Nanobody design against Halobacillus acylphosphatase

Target, acylphosphatase from Halobacillus: MPRKHLVFHGRVQGVGFRATAQSLAKQHSLTGWVKNKEDGTVELEAEGDDQALQSFYEEIKDGPSPFIKIETIDEQHYEDEKGHRKFKVLY

Starting nanobody, numbered sequentially along the chain: QLQLVESGGGLVQAGGSLRLSCTASGSTYAMGWFRQGPGKEREFVAYIITSIGSTYYADSVKGRFTISRDNAKNTLYLQMNSLKSEDTAVYYCAAARDRYSPDPVWGKGTRVTVSS

A model of the two together, with the target as the first chain:
């Protein structure tokens, strides 16, 4: 199954982004993880059906909460999976 | 100027309950609760969309905390049940004035300490 690696820039830490991303990923049956980086960005990796990944990406890009403001996203797409079994919030 | 005034924090034993309040001085698109524990980043707890009443919760508090709003009093509530020591934090009320406003408005916070 395909995999996306994303780095989100903007007002993304301290505003509920990781919890919101996890909720959206579960709604789309995606596995992977999300974490805050020391540089103020949020890093995310998601695996699942190609249509589900695209739907998740479009939904999160549209501003999934009134407290989150995404300014830019660094995106990488991979055809290989790492075999994530859940969608986790990492430290 | 939109202003938020929180209240209801205090010391409570594990397993106990506490209700936080936040009164807003004007209209809001959304209101929510965030918290910051000792040595931790501020994290999301819950928010509500003012006009339609839709609610959203962090997984760590689902089933234990309930967010609600009294429209007549322009007051946001957080009912916290089955409190755990890891719920110890300063709880901040936050509001978005509209869907696309540049920054949320934050309250000064109210301290909750959960002792065993």
């Amino acid at each position: 199954m395909p995999r996306k690696h994303l780095v989100f820039h903007g007002r993304v830490q301290g505003v509920g982004f990781r919890a919101t991303a996890q909720s959206l990923a579960k709604q789309h049956s995606l596995t992977g993880w999300v974490k805050n980086k020391e540089d103020g960005t949020v890093e995310l990796e998601a695996e699942g059906d190609d249509q589900a990944l695209q739907s998740f990406y479009e939904e999160i890009k549209d501003g999934p909460s009134p407290f989150i403001k995404i300014e830019t996203i660094d995106e990488q797409h991979y055809e290989d999976e790492k075999g994530h079994r859940k969608f986790k919030v990492l430290y | 100027q939109l202003q938020l005034v929180e209240s209801g924090g205090g010391l409570v034993q594990a397993g106990g309950s506490l209700r936080l309040s936040c009164t807003a001085s004007g209209s809001t698109y959304a209101m929510g609760w965030f918290r910051q524990g000792p040595g931790k980043e501020r994290e999301f707890v819950a928010y509500i969309i003012t006009s339609i009443g839709s609610t959203y919760y962090a997984d760590s508090v689902k089933g234990r905390f309930t967010i609600s709003r009294d429209n007549a009093k322009n007051t946001l509530y957080l009912q916290m049940n089955s409190l755990k020591s890891e719920d110890t934090a300063v709880y901040y009320c936050a509001a978005a004035r509209d869907r696309y406003s540049p920054d949320p408005v934050w309250g000064k916070g109210t301290r909750v300490t959960v002792s065993s």

All structures and binding changes here come from computation, not measurement.

Variant 1 changes the nanobody's Tyr47 to Trp and Ala94 to Glu. Both old residues touch target Phe67, and Tyr47 also meets target Ser65. On this prediction, the edits would make binding far weaker. No reliable pose emerges, so the new contacts are unknown. A buried charge beside the phenyl ring or crowding by the larger indole could be responsible. The starting sequence remains the working design.

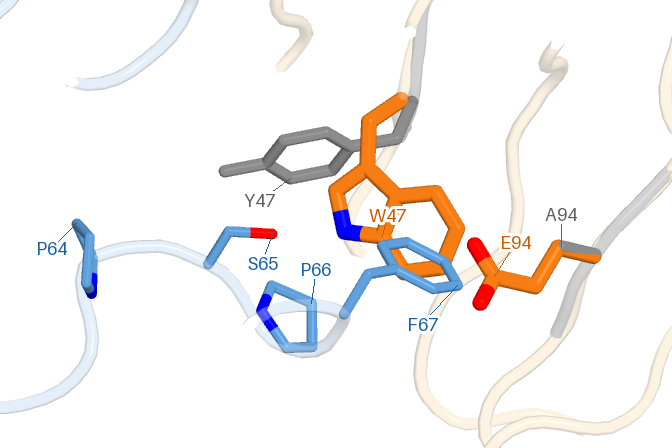
Tyr47 to Trp and Ala94 to Glu are laid onto the earlier pose, with old side chains gray, new ones orange, and target Pro64, Ser65, Pro66 and Phe67 blue. The close-ups each come from a single predicted structure, whose polar contacts are dashed; the discussion ignores those that don't recur across predictions.

Variant 2 changes Tyr47 to Leu and Asp103 to Gln. The tyrosine rests on target Ser65 and Phe67, and the aspartate forms a salt bridge with target Arg11. Against the working design, computed binding is judged worse. This nanobody cannot be placed with confidence either. Losing the aromatic ring, the charge pair or both may explain the drop, and the edits are discarded.

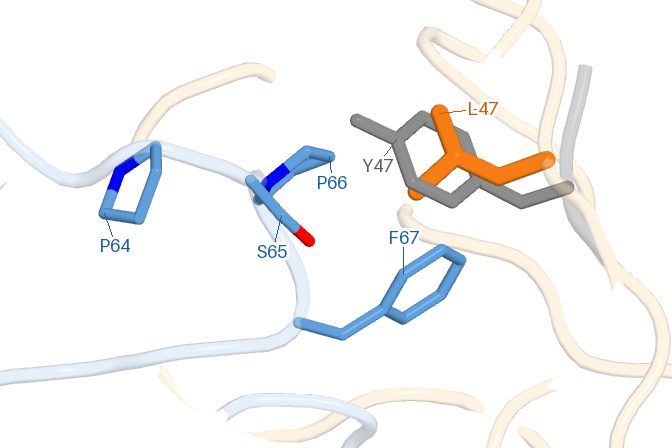
Tyr47 to Leu is shown with target Pro64, Ser65, Pro66 and Phe67.

Variant 3 changes Arg99 to Lys and Tyr100 to His. Arg99 only grazes target Pro66, and Tyr100 has no lasting contact. The predicted grip is tighter than before. Lys99 forms a salt bridge with target Asp62, and His100 lies against the same residue. Elsewhere, hydrogen bonds appear from nanobody Asp59 to target Tyr91 and from the nanobody's Pro102 backbone to target Lys69. Engaging the acidic side chain probably helps, though neither edit can take sole credit. Both enter the working design.

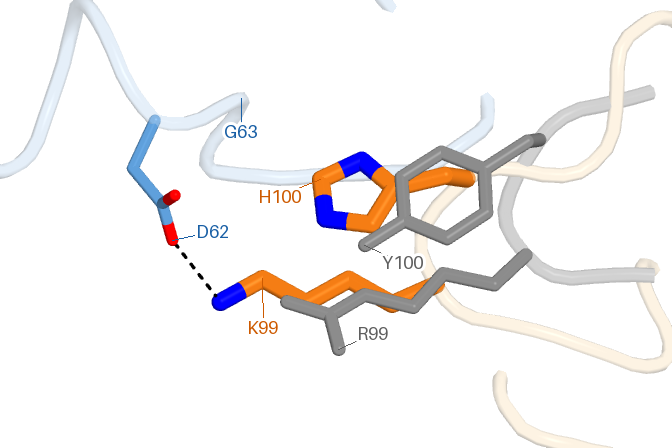
Arg99 to Lys and Tyr100 to His are shown with target Asp62 and Gly63.

Variant 4 changes Met31 to Val and Tyr47 to Phe. Met31 brushes target Phe67, while Tyr47 in the working design touches target Ser65 and Phe67 and hydrogen bonds to target Thr20. The variant is expected to associate less readily and is dropped. Val31 and Phe47 keep the packing, but phenylalanine has no hydroxyl for the hydrogen bond. Nanobody Phe44 also loses its backbone bond to target Gly14. The missing hydroxyl is a plausible cause, although Val31 may contribute.

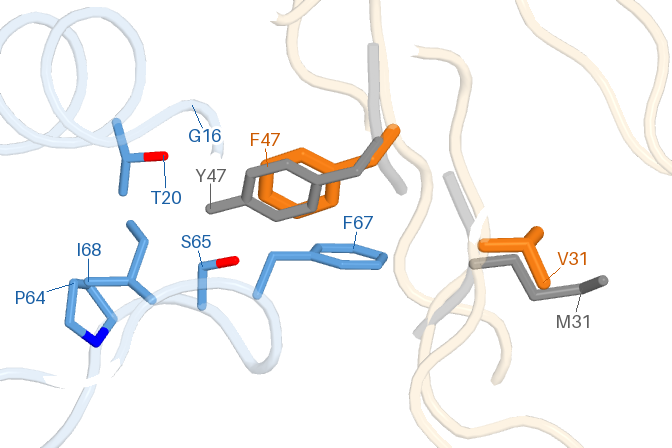
Tyr47 to Phe and Met31 to Val are shown with target residues including Thr20, Ser65 and Phe67.

Variant 5 changes Pro102 to Glu, where the backbone hydrogen bonds to target Lys69. By this calculation, binding would be about the same. Glu102 keeps that bond and adds a salt bridge to the same lysine. The cost of taking water from the charges, or of losing proline's rigidity, may cancel the benefit. Pro102 stays.

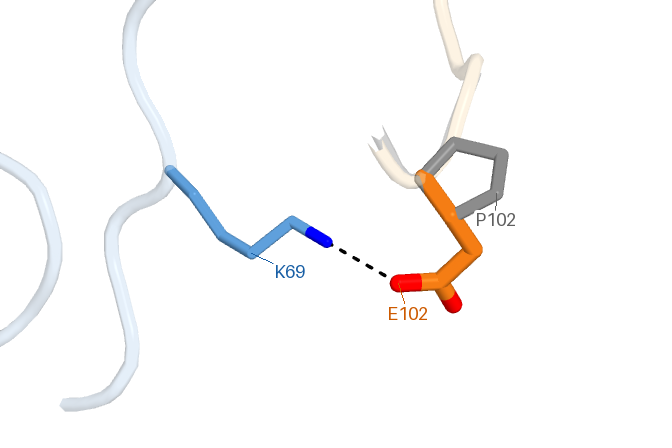
Pro102 to Glu is shown with target Lys69.

Variant 6 changes Tyr56 to Asn and Ala95 to Thr. Tyr56 lies across Ala19, Thr20 and Ser23 on a target helix, and Ala95 just reaches target Phe67. Modelled binding is judged worse than the working design's. Asn56 holds no stable contact, and Thr95 remains marginal. The pose shifts, gaining a salt bridge from nanobody Glu41 to target Arg18 but losing the hydrogen bonds to target Gly14 and Thr20. Asparagine may be too small to cover the helix, though its effect is not isolated. Neither edit is kept.

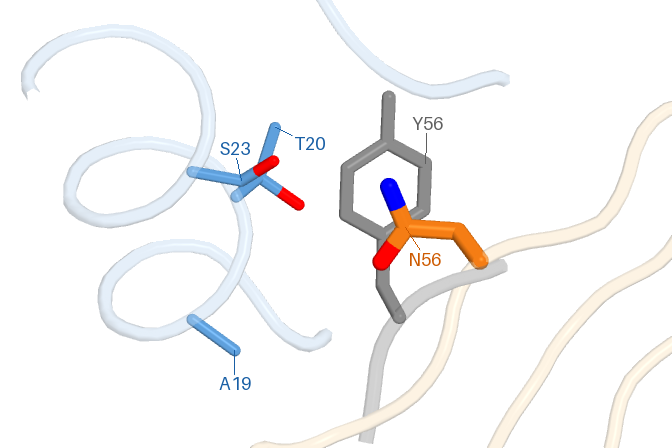
Tyr56 to Asn is shown with target Ala19, Thr20 and Ser23.

Variant 7 changes Lys99 to Tyr, at the residue that pairs with target Asp62. The computed grip is looser than before. Tyr99 finds no consistent partner, and the nanobody shifts, gaining contacts with target Arg11 and Pro66 while giving up hydrogen bonds to target Gly14 and Thr20. A neutral ring cannot replace the salt bridge, which likely helps hold the pose. Lys99 stays.

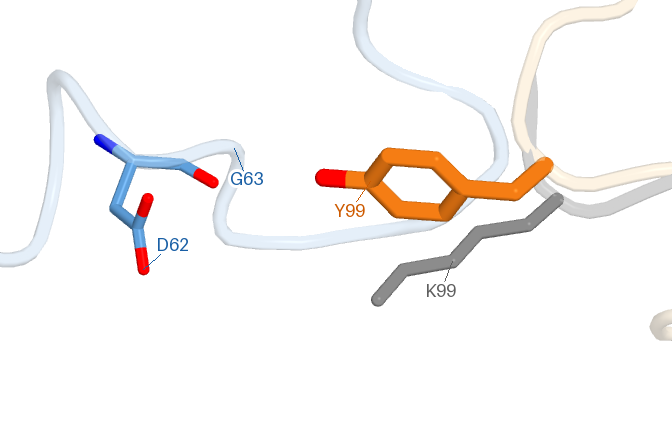
Lys99 to Tyr is shown with target Asp62 and Gly63, with the earlier nanobody laid onto the variant's pose.

Variant 8 changes Ser54 to Thr, at a position with no regular target contact. The variant is predicted to associate less readily. Thr54 makes no regular contact either, so the contacts do not explain the loss. Ser54 is retained.

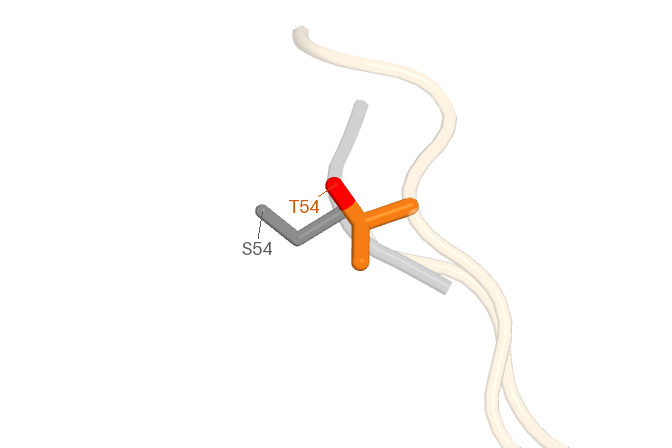
Ser54 to Thr is shown, with no target residue near enough to draw.

Variant 9 changes Tyr47 to Phe and Ala96 to Ser. Tyr47 bonds to target Thr20 and touches target Ser65 and Phe67, while Ala96 sits against target Pro66. On this prediction, the pair would weaken binding. Both new residues keep their packing, but the Thr20 bond disappears, as does nanobody Asp103's salt bridge to target Arg11. A second loss with Phe47 strengthens the case for the tyrosine hydroxyl, though a polar serine against proline could also cost something. The working design is unchanged.

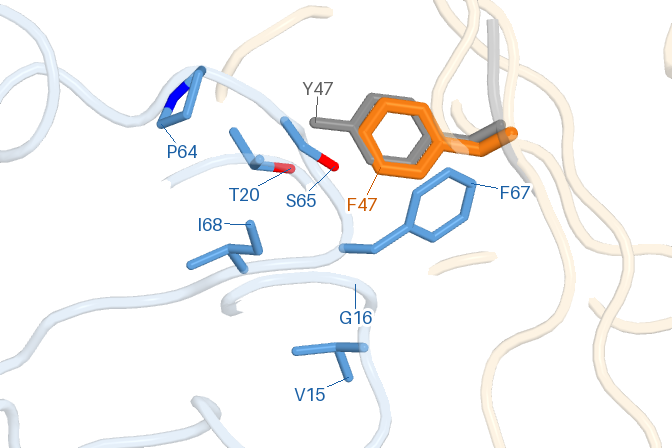
Tyr47 to Phe is shown with target residues including Gly16, Thr20, Ser65 and Phe67.

Variant 10 changes Asp98 to Leu, in the nanobody's third binding loop, where it skims target Pro66. Compared with the working design, predicted binding is judged better. Leu98 touches that proline just as lightly, so the contacts offer no clear explanation. Removing a negative charge from a loop that approaches target Asp62 is one possibility. Leu98 is carried forward.

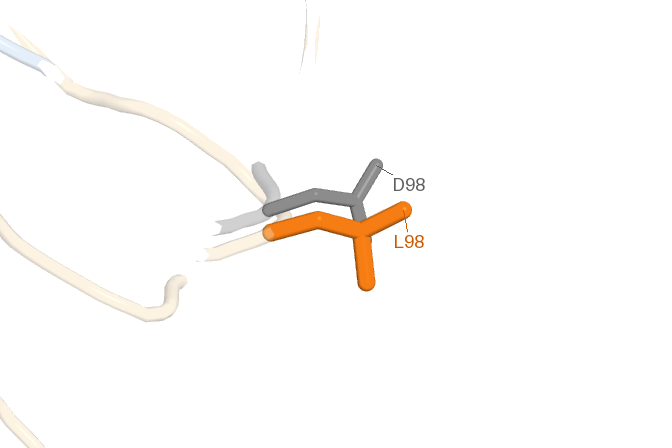
Asp98 to Leu is shown, with no target residue within drawing range.

Variant 11 changes Thr50 to Ile and Arg97 to Ala. Neither old residue stays in contact with the target. The modelled grip is about as tight as before. The replacements also make no lasting contact, which probably explains why such different chemistry is tolerated. Neither is adopted.

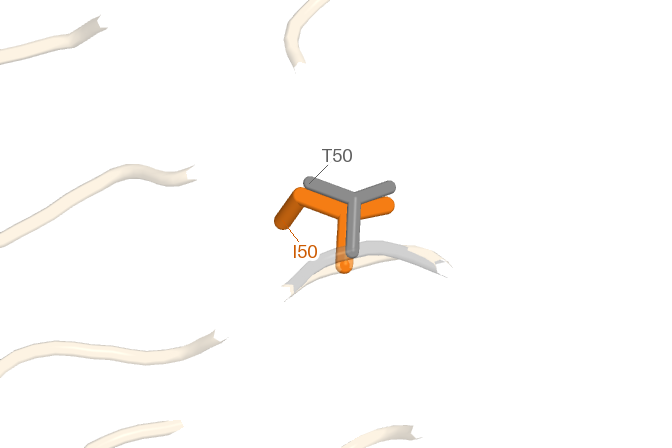
Thr50 to Ile is shown, with no target residue close enough to appear.

Variant 12 changes Lys99 to Tyr and Asp103 to Gln. Lys99 forms a salt bridge with target Asp62, and Asp103 now pairs with target Arg11 and Lys69. The variant is expected to associate far less readily and is discarded. Tyr99 has no stable partner, Gln103 only grazes Arg11, and the hydrogen bond to target Tyr91 is lost. Tyr99 alone costs less in an earlier background, which suggests that the charges at both positions matter.

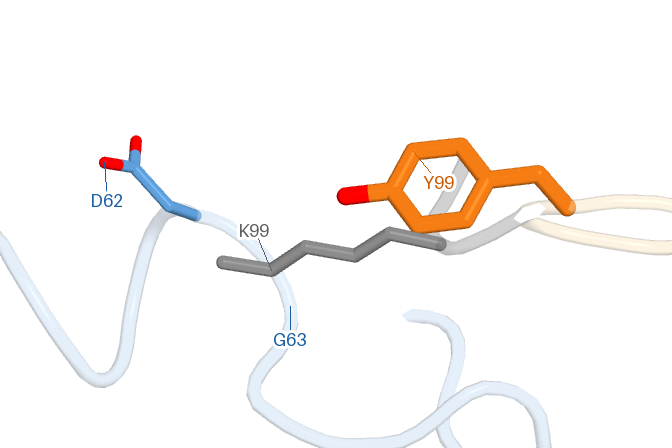
Lys99 to Tyr is shown with target Asp62 and Gly63.

Variant 13 changes Ala30 to Arg and Ala96 to Asp. Both alanines lie against target Pro66, and Ala30 also meets target Phe67. By this calculation, binding would be much weaker. There is no dependable pose from which to read contacts. Larger, charged side chains probably fit poorly against this nonpolar patch, but either edit could dominate. Both are dropped.

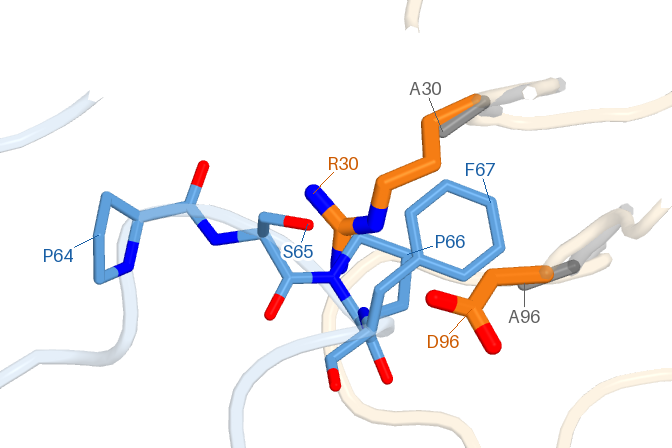
Ala30 to Arg and Ala96 to Asp are laid onto the earlier pose beside target Pro64, Ser65, Pro66 and Phe67.

Variant 14 changes Asp103 to Glu, at the residue bridging target Arg11 and Lys69. Computed binding is judged roughly equivalent to the working design's. Glu103 keeps only the salt bridge to Arg11. A negative charge within reach of that arginine seems to matter more than exact side-chain length. Asp103 stays.

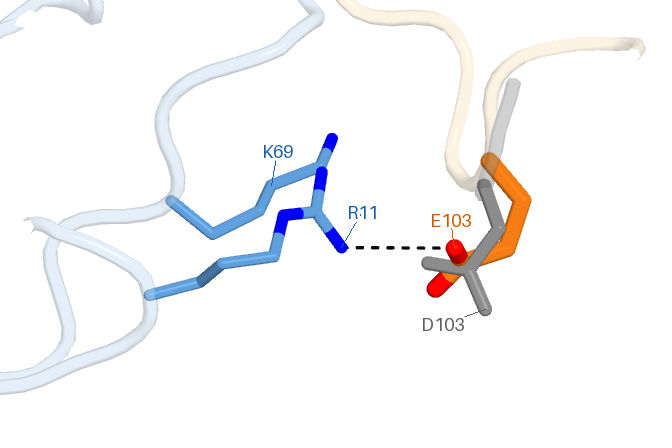
Asp103 to Glu is shown with target Arg11 and Lys69.

Variant 15 changes Tyr56 to Thr, where the ring covers target Ala19, Thr20 and Ser23. The predicted grip is far looser than before. Thr56 has no sustained contact, and the nanobody also loses its hydrogen bonds to target Thr20 and Tyr91 and its salt bridge to target Asp62. This single edit, consistent with the Asn56 variant, suggests that a large ring on the helix steadies the wider interface. Tyr56 is retained.

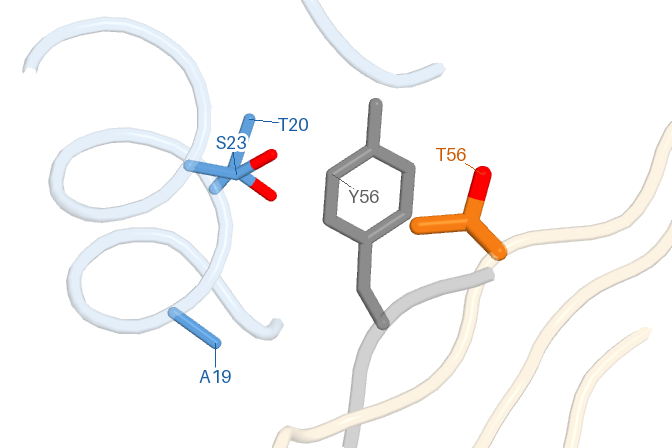
Tyr56 to Thr is shown with target Ala19, Thr20 and Ser23.

Variant 16 changes Arg97 to Ala alone, at a position without a regular target partner. The variant is predicted to associate about as readily as the working design. Ala97 has no partner either, so this side chain appears to contribute little, in agreement with variant 11. Arg97 stays.

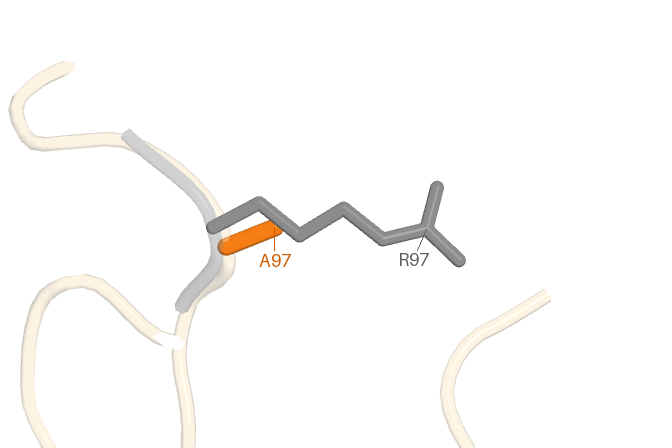
Arg97 to Ala is shown, with no target residue near enough to draw.

Variant 17 changes Ala96 to Gly, where the methyl group rests on target Pro66. On this prediction, the edit would make binding stronger. Gly96 only brushes target Pro66 and Phe67, but farther along the nanobody loop, Lys99 now lies against target Pro64 and His100 hydrogen bonds to target Asp62. Less bulk or more backbone freedom may let the loop settle into these contacts. The edit is kept.

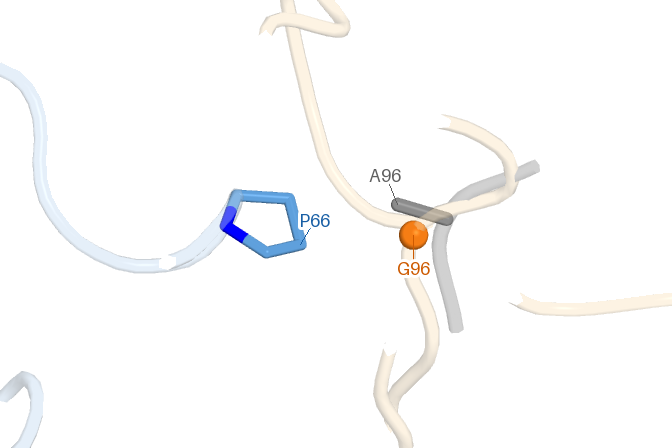
Ala96 to Gly is shown with target Pro66.

The best design overall carries Ala96 to Gly, Asp98 to Leu, Arg99 to Lys and Tyr100 to His. Its predicted binding is far better than that of the starting nanobody, and its interface is modelled with moderate confidence.

Final sequence: QLQLVESGGGLVQAGGSLRLSCTASGSTYAMGWFRQGPGKEREFVAYIITSIGSTYYADSVKGRFTISRDNAKNTLYLQMNSLKSEDTAVYYCAAGRLKHSPDPVWGKGTRVTVSS

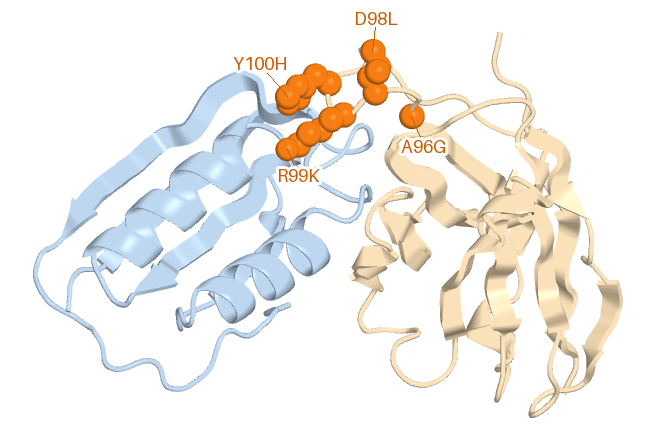
The whole final complex is shown with the target pale blue, the nanobody pale orange, and side chains that differ from the start as orange spheres.

The predictions favor a binder that surrounds target Pro66 and Phe67 with uncharged side chains: aromatic rings at nanobody positions 29, 34 and 47, alanines at 30 and 94, and proline at 104. At 96, glycine does best among the residues tried. The paired edits that put charge at 30, 94 or 96 fare very poorly. On the target helix, the models favor nanobody Tyr56 across Ala19, Thr20 and Ser23, and probably the Tyr47 hydroxyl bonded to Thr20. Nanobody Phe44, Asp59 and Lys62 add hydrogen bonds to target Gly14, Tyr91 and Gln22 respectively, though no edit tests them.

Around this core, the predictions favor complementary polar groups, with nanobody Lys99 and His100 at target Asp62, and Asp or Glu at 103 facing target Arg11. They also prefer Leu to Asp at 98 and Ser to Thr at 54, for reasons the contacts leave open, while the edits tried at 50, 97 and 102 change little. The things to avoid are bulk or charge against the proline and phenylalanine patch, a short side chain at 56, and loss of the charge pairs at 99 and 103.